# Design review: a minibinder against a P-type ATPase

The target is a transporting P-type ATPase (HAD superfamily, subfamily IC) from Alcaligenaceae, possibly a single domain of it.

Target sequence: MQIGVLKLAGLETEQCAATLAGALKAINGVNAVEVSFKNSKATVSFNEDQVSSQRLQVAVEDAGYQIAKPVHGEDGACCGGCGG

Starting binder sequence: SNMARNFAANMAKAAEMSEEELNALIISFTLWALDNFPDDDQEELVGRGNRIANIAGQYKAGKDPEKALKELHKAAKRAGDLAEEKMARLN

Backbone model:
Amino acid sequence: MQIGVLKLAGLETEQCAATLAGALKAINGVNAVEVSFKNSKATVSFNEDQVSSQRLQVAVEDAGYQIAKPVHGEDGACCGGCGG
Amino acid sequence: SNMARNFAANMAKAAEMSEEELNALIISFTLWALDNFPDDDQEELVGRGNRIANIAGQYKAGKDPEKALKELHKAAKRAGDLAEEKMARLN
């Protein structure tokens, strides 16, 4: 069992969050879903033997939302300063 | 918020919880971390939540449940203490 965290874009209402949570929970192998409208993030508990984190990402995209991933080497990609 | 303290206290009752209740509790902690911390702290707290979920699954699978329960309580307390430490730094 594993926790997946998905950073979302395009989540505009609590109803959108609730609808997405229902769609994710419907996937076989998903044990629990919580979606934060305030932070536009989804936290999913799932059985990695039955469903992958990639499958969850596809489901979010199929629902019409975007996955906001941590950037690497993008604007403001500072390593915390010299020596610091 | 008292989420970090409540999480550790509630996880001490893990033996009385269903698998669904344990999953919901772990997810609630993870979501709280996402709501309240910057990305770097979020990643660390999410990682601890993920370890707790793995141990909880081992506990409910019944493989050495006494050891798994002890590790679950320890991991939950450590995650709660870490979250309180990080919260104090934000103030």

All structures here are computed models, and every effect on binding is an estimate that no experiment has tested.

## The edge around target Met1 and Ser45

Step 1 makes three binder substitutions: p.Asn23Ser and p.Leu31Glu in helix 2, and p.Asn54Lys in helix 3. Asn23 rests against target Met1 and Ser45, Leu31 against target Glu34 and Ser36, and Asn54 grazes Met1. The predicted outcome for target engagement is an improvement, making this the parent sequence on which further substitutions are built. Ser23 hydrogen-bonds to target Ser45 and binder Leu22 reaches Met1, while Glu31 stays against Glu34 and Lys54 has no lasting contact. No single substitution can take the credit here.

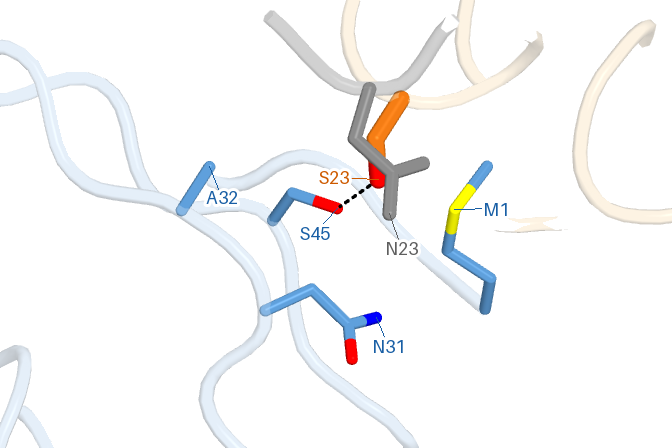
Binder p.Asn23Ser, with the old side chain gray, the new one orange, and target Met1, Asn31, Ala32 and Ser45 blue. These views use one predicted model apiece and draw its polar contacts as dashes; the text goes by what most predictions agree on, which may be fewer bonds.

Step 2 combines p.Glu19Val, p.Asp39Ile and p.Ala53Val. Glu19 and Ala53 only brush the target around Met1, whereas Asp39 forms a salt bridge with target Lys41. The short version: likely no change in binding, so the parent sequence stays. Val19 meets target Met1 and Val53 covers Met1, Gln2 and Ile3, but Ile39 gives up the salt bridge. Added packing and lost polar contacts may cancel.

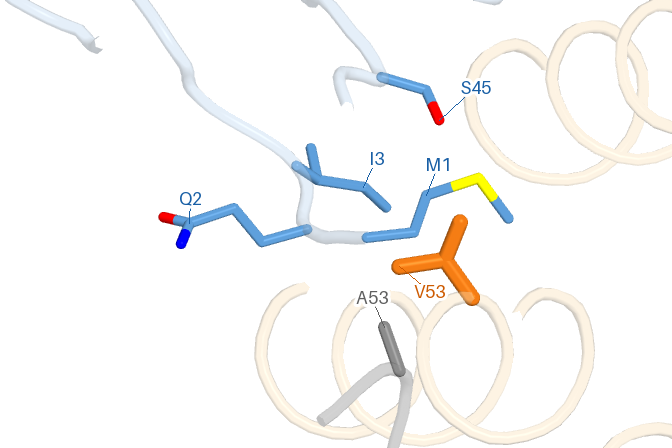
Binder p.Ala53Val beside target Met1, Gln2, Ile3 and Ser45.

Step 3 makes p.Ala53Ile alone, replacing the alanine that skims target Met1. Predicted binding is up against the parent sequence, and the substitution is kept. Ile53 lies against target Met1 and Ile3, and binder Asp39 gains a salt bridge to target Lys7. The larger nonpolar side chain probably fills space that a methyl group leaves open.

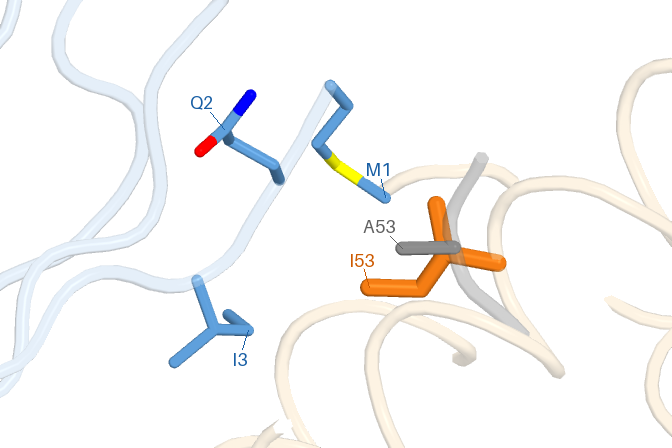
Binder p.Ala53Ile with target Met1, Gln2 and Ile3.

Step 4, p.Ser23Asn, returns the starting residue where serine hydrogen-bonds to target Ser45. The modeled outcome for engagement is a loss, so serine stays. Asn23 keeps that bond and touches target Met1, but binder Leu22 loses its own contact with Met1. The smaller serine may let the helix settle more snugly.

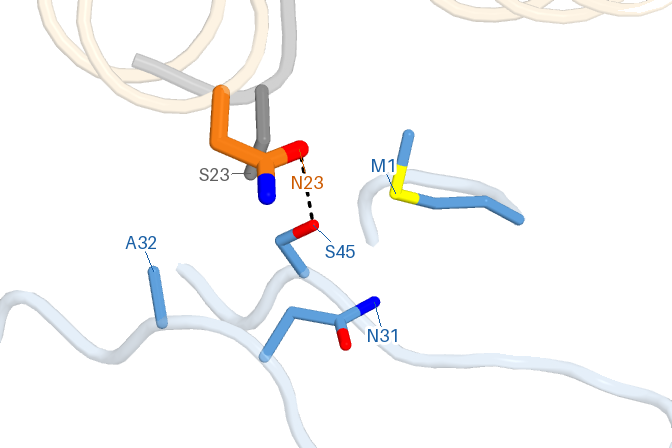
Binder p.Ser23Asn near target Met1 and Ser45.

Step 5 brings together p.Ile27Gln, p.Glu43Tyr and p.Ile53Met. Ile27 sits on target Ala32, Glu34, Thr43 and Ser45, Ile53 on target Met1 and Ile3, and Glu43 has no consistent partner. In short, binding is likely worse, and the set is dropped. Gln27 hydrogen-bonds to the backbone of target Thr43 but covers less of the sheet, Met53 adds target Gln2, and Tyr43 stays clear. Reduced packing at position 27 is a plausible cause, though not isolated here.

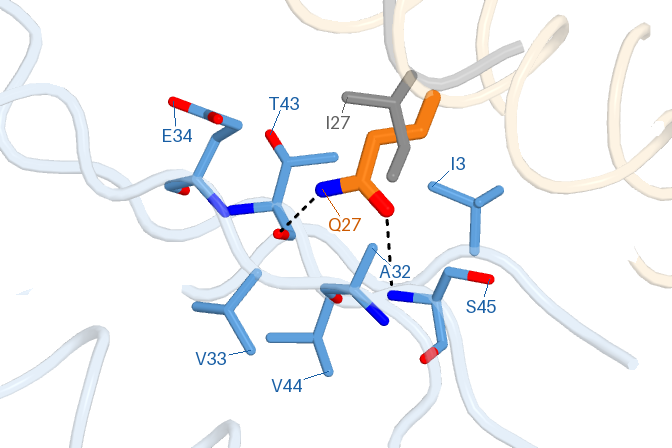
Binder p.Ile27Gln over target Ala32, Glu34, Thr43 and Ser45.

Step 6 applies p.Ile53Tyr to the residue resting on target Met1 and Ile3. Computed binding is down against the parent sequence, which keeps isoleucine. Tyr53 retains both partners, adds target Gln2 and hydrogen-bonds to target Ser45, yet binder Leu22 comes off Met1. The rigid ring may crowd this corner despite its extra contacts.

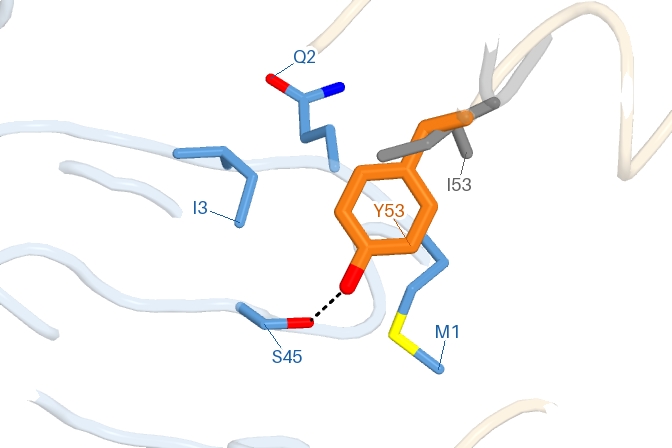
Binder p.Ile53Tyr among target Met1, Gln2, Ile3 and Ser45.

## The sheet face around target Thr43

Step 7, p.Thr30His, changes a helix 2 residue lying against target Thr43. The predicted outcome for engagement is a large loss, and threonine is retained. His30 leans on target Ile3 instead, and binder Asn50 loses both its packing and its backbone hydrogen bond there. The imidazole ring is probably too bulky for this central site.

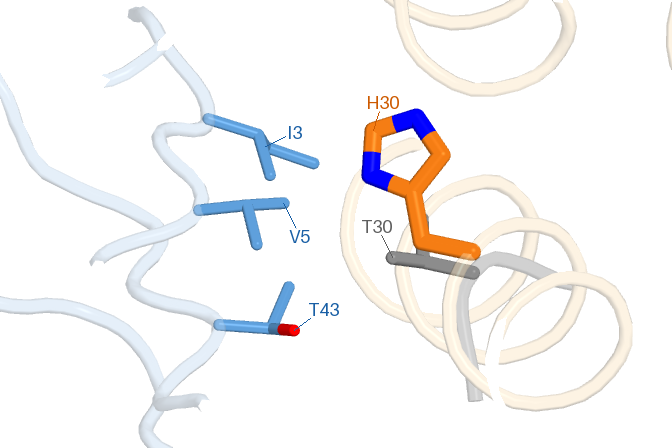
Binder p.Thr30His facing target Ile3, Val5 and Thr43.

Step 8 is p.Leu34Trp, at a leucine that leans on target Lys41. The short version: likely much worse binding, so leucine stays. Trp34 spreads across target Ser36, Asn39, Lys41, Ala42 and Thr43, while hydrogen bonds from binder Glu31 to Thr43 and binder Asp35 to Asn39 disappear. The indole seems to gain its surface at its neighbors' expense.

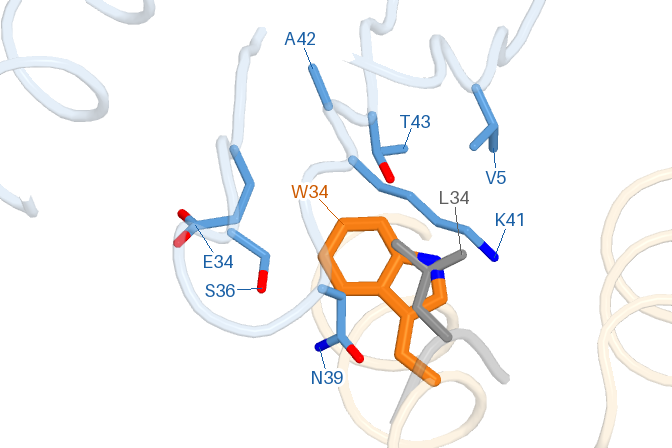
Binder p.Leu34Trp with target Ser36, Asn39, Lys41 and Thr43.

Step 9 makes p.Ile27Gln by itself, where isoleucine spans target Ala32, Glu34, Thr43 and Ser45. Predicted binding falls below that of the parent sequence, which is unchanged. Gln27 touches only target Thr43, bonding to its backbone, and binder Leu22 and Ser23 lose their holds on target Met1 and Ser45. A new hydrogen bond apparently cannot replace broad nonpolar packing, which could also account for step 5.

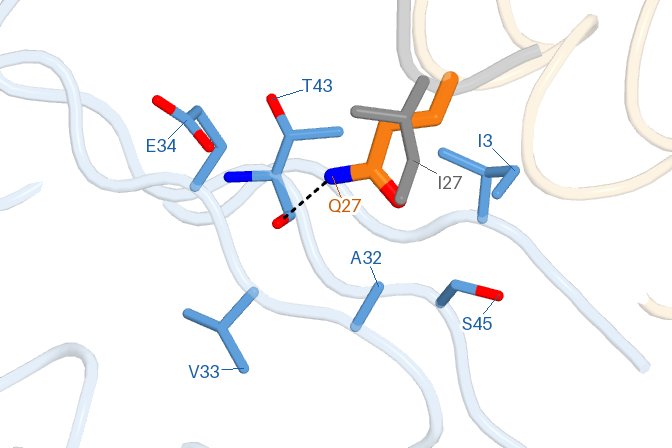
Binder p.Ile27Gln alongside target Ala32, Glu34, Thr43 and Ser45.

Step 10 pairs p.Glu31Leu with p.Gly57Glu. Glu31 touches target Glu34 and hydrogen-bonds to target Thr43, while Gly57 has no regular contact. The expected outcome for engagement is an improvement, and both enter the parent sequence. The restored Leu31 rests on Glu34, Glu57 bonds to the backbone of target Met1, and binder Glu19 and Lys54 pick up target Met1 and Glu48 respectively. Removing an acid beside another acid may help, as may the new backbone bond, but their shares are unknown.

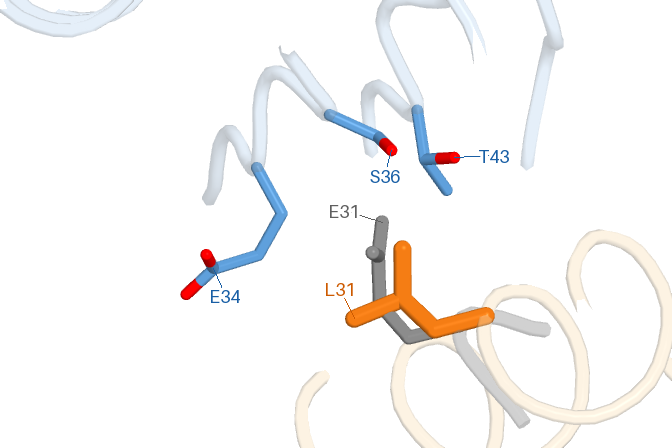
Binder p.Glu31Leu next to target Glu34, Ser36 and Thr43.

Step 11 combines p.Ser23Asn, p.Leu34Glu and p.Asn50Arg. Ser23 bonds to target Ser45, Leu34 touches target Lys41, and Asn50 both lies against target Ile3 and bonds to its backbone. In brief, binding is likely worse, and none is kept. Asn23 still bonds to Ser45, binder Glu34 adds a hydrogen bond to target Thr43, and Arg50 keeps the backbone bond without the packing. Since p.Ser23Asn is unfavorable alone, the cost of the other two is uncertain.

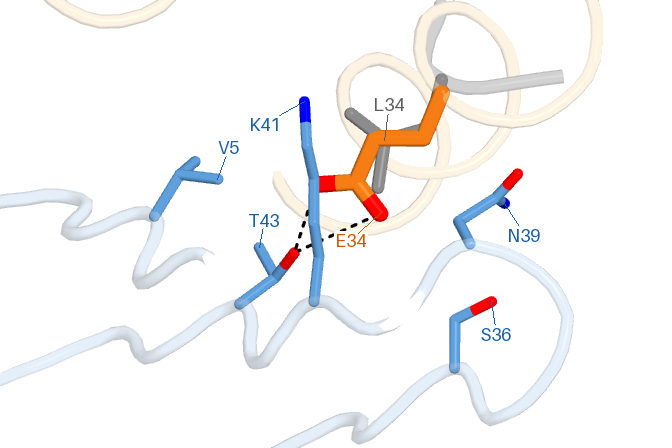
Binder p.Leu34Glu near target Val5, Lys41 and Thr43.

## Target Ile3 and the neighboring strands

Step 12 introduces p.Ile26Phe, p.Glu43Asp and p.Ile53Met. Ile26 contacts target Ile3, Ile53 contacts target Met1 and Ile3, and Glu43 has no stable partner. Modeled binding is up, and this variant becomes the parent sequence. Phe26 stays on Ile3, Met53 covers target Gln2 and Ile3, and Asp43 remains unengaged. Binder Lys54 loses its salt bridge to target Glu48, which now lies near the like-charged binder Glu57. The contacts do not clearly explain the gain, though the ring and the flexible methionine may enclose Ile3 better.

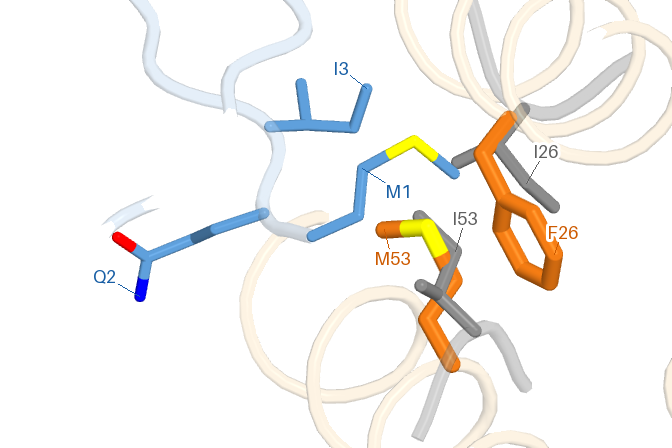
Binder p.Ile53Met and p.Ile26Phe around target Met1, Gln2 and Ile3.

Step 13 makes p.Thr30Val, p.Leu34Gln and p.Leu90Lys. Thr30 touches target Ile3 and Thr43, Leu34 touches target Lys41, and Leu90 in helix 4 is outside the interface. The computed outcome for engagement is a large loss, and the set is discarded. Val30 keeps only Thr43, Gln34 adds a hydrogen bond to it, and Lys90 finds no partner. Binder Asp39 loses its salt bridges to target Lys7 and Lys41, suggesting a disturbance beyond the substituted sites.

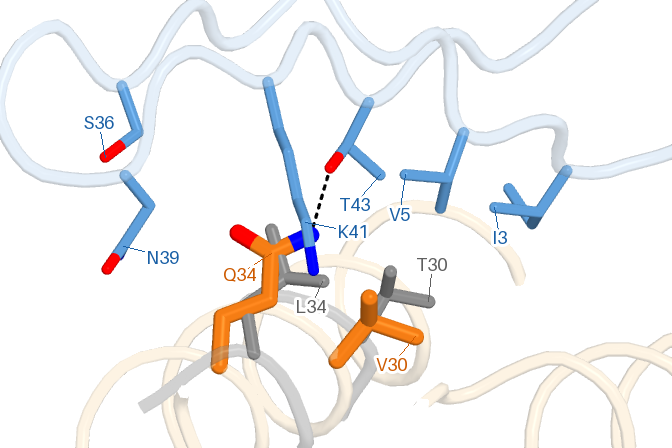
Binder p.Leu34Gln and p.Thr30Val opposite target Ile3, Lys41 and Thr43.

Step 14 tries p.Ile27Asn, p.Leu34Gln and p.Asp39Glu. Ile27 now covers target Ile3, Glu34, Thr43 and Ser45, Leu34 meets target Lys41, and Asp39 pairs with target Lys7 and Lys41. The short version: likely worse binding, leaving the parent sequence in place. Glu39 preserves the salt bridges and Gln34 again bonds to Thr43, but Asn27 offers only a hydrogen bond to Ser45. Lost nonpolar surface at positions 27 and 34 is the probable cost.

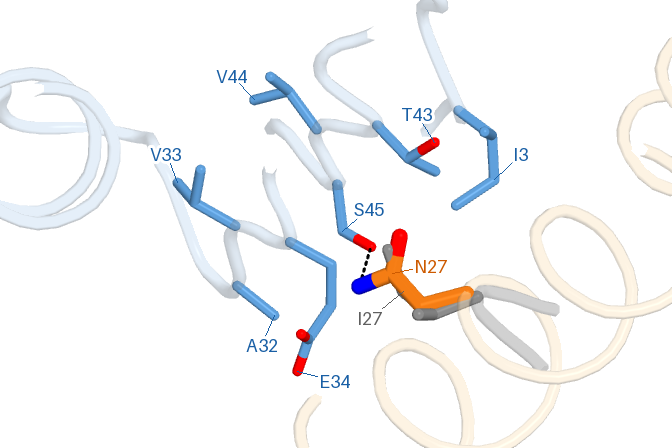
Binder p.Ile27Asn above target Ile3, Glu34, Thr43 and Ser45.

Step 15 groups p.Glu19Lys, p.Phe26Ile and p.Ile27Ser. Glu19 touches target Met1, Phe26 touches target Ile3, and Ile27 covers the same sheet patch as before. Predicted binding is far below the parent sequence, so nothing carries forward. Ile26 still meets Ile3, but Ser27 hardly reaches the target, and neither Lys19 nor binder Leu22 holds Met1. A gap at position 27 would fit the other variants there, although all three substitutions may contribute.

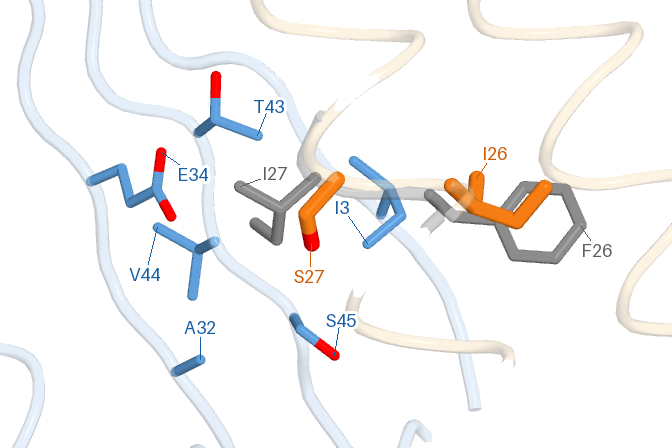
Binder p.Ile27Ser and p.Phe26Ile with target Ile3, Glu34, Thr43 and Ser45.

Step 16, p.Asn50Gln, lengthens a helix 3 side chain that lies against target Gln2 and Ile3 and bonds to the Ile3 backbone. The predicted outcome for engagement is a loss, and asparagine stays. Gln50 bonds to the backbones of target Met1 and Ile3 but no longer nestles against Ile3. The shorter amide probably has the reach to bond and pack at once.

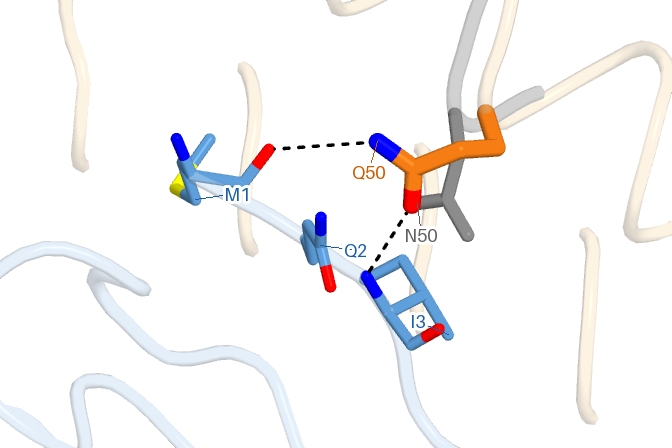
Binder p.Asn50Gln along target Met1, Gln2 and Ile3.

## Along helix 2, from target Met1 to the Asn39 loop

Step 17 couples p.Glu19Arg with p.Asp35Ala. Glu19 rests on target Met1, while Asp35 forms a salt bridge with target Lys38 and a hydrogen bond with target Asn39. In short, binding is likely much worse, and the pair is dropped. Arg19 has no lasting contact, and Ala35 makes only a backbone hydrogen bond to Asn39. The binder shifts on the target, losing contacts at its Leu22, Ser23 and Phe26. One or both acidic residues may therefore help position the helix.

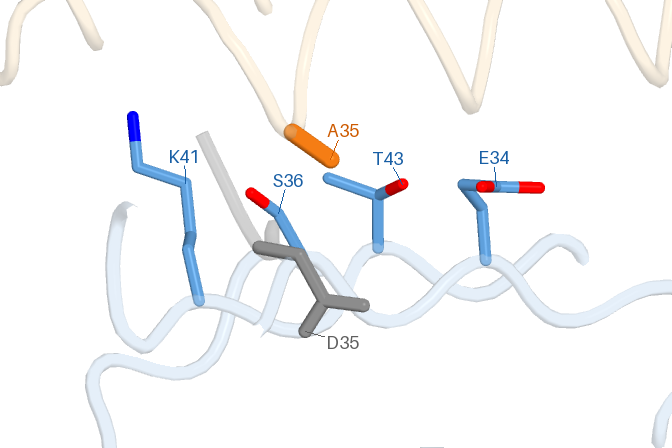
Binder p.Asp35Ala, with the old binder overlaid on the new pose, near target Glu34, Ser36, Lys41 and Thr43.

Step 18 combines p.Glu19Ile, p.Leu22Ile and p.Leu34Glu. Glu19 and Leu22 both touch target Met1, and Leu34 touches target Lys41. Expected binding is sharply down against the parent sequence, which stands. Ile19 keeps Met1, Ile22 loses it, and binder Glu34 stays on Lys41 while bonding to target Thr43. Binder Ile27 and Thr30 each lose some packing. Every variant with a polar residue at binder position 34 fares worse, hinting at a preference for leucine, but none isolates that change.

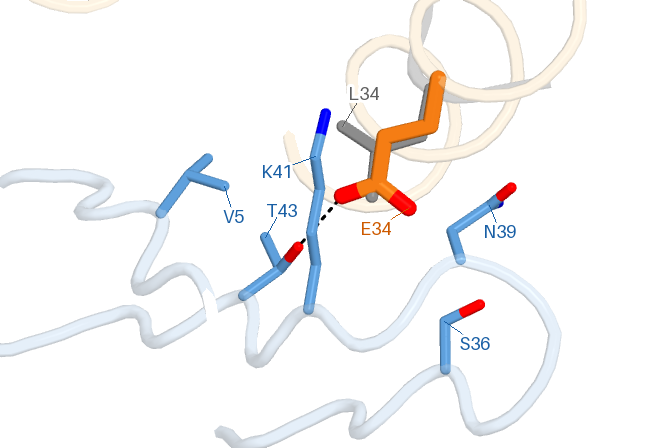
Binder p.Leu34Glu beside target Ser36, Asn39, Lys41 and Thr43.

Step 19 makes p.Thr30Ile, p.Leu31Arg and p.Asn50Gln. Thr30 contacts target Ile3 and Thr43, Leu31 target Glu34, and Asn50 target Gln2 and Ile3. The short version: likely far worse binding, and the set is not kept. Ile30 adds target Val5, Arg31 forms a salt bridge with Glu34, and Gln50 keeps the Ile3 backbone bond while its packing moves to target His72. Gln50 is unfavorable alone, and extra bulk at position 30 may deepen the loss.

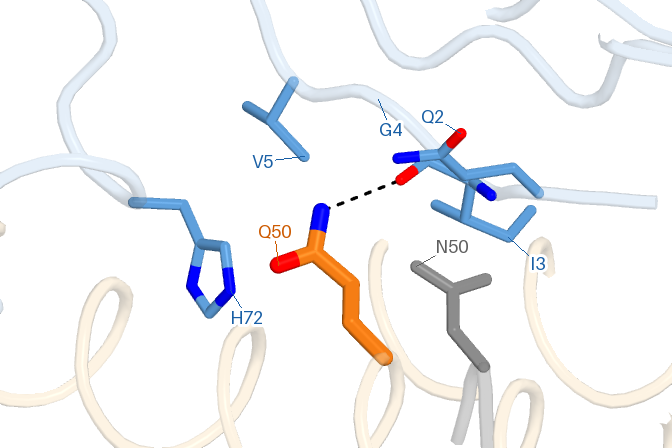
Binder p.Asn50Gln with target Gln2, Ile3, Val5 and His72.

## The interface as a whole

The best design is the step 12 variant, predicted to bind far better than the start and with a confidently modeled interface. It carries p.Asn23Ser, p.Ile26Phe, p.Glu43Asp, p.Ala53Met, p.Asn54Lys and p.Gly57Glu.

Final binder sequence: SNMARNFAANMAKAAEMSEEELSALFISFTLWALDNFPDDDQDELVGRGNRIMKIAEQYKAGKDPEKALKELHKAAKRAGDLAEEKMARLN

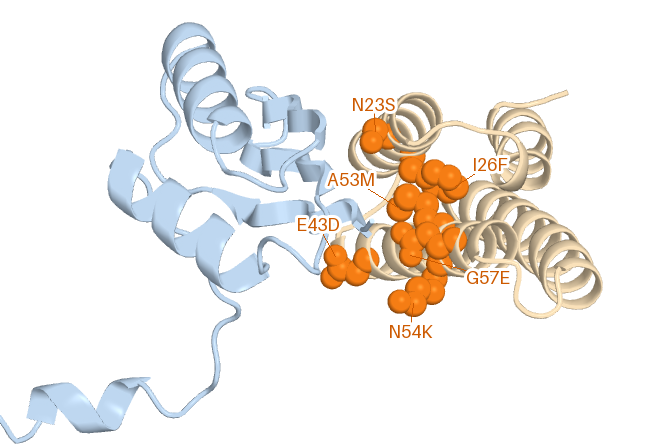
The final complex, with the target pale blue, the binder pale orange and side chains that differ from the start as orange spheres.

The predictions favor a binder that lays nonpolar side chains across the target's sheet, around Ile3 and Thr43. On the binder, that means isoleucine at 27, leucine at 34, and a medium-sized hydrophobic residue, isoleucine or methionine, at 53. Met53, Phe26, Leu31 and Glu57 are supported only as parts of combinations.

Compact polar residues are preferred where the fit appears close: binder Ser23 at target Ser45, binder Thr30 between target Ile3 and Thr43, and binder Asn50 at the Ile3 backbone. At the edges, the favored design keeps its Glu19 and Leu22 on target Met1, and its acidic Asp35 and Asp39 facing target Lys38, Lys7 and Lys41.

The models argue against rings at binder positions 30, 34 and 53, polar residues at 27 and probably 34, and longer side chains at 23 and 50. They seldom favor an extra hydrogen bond or salt bridge that comes at the price of existing packing.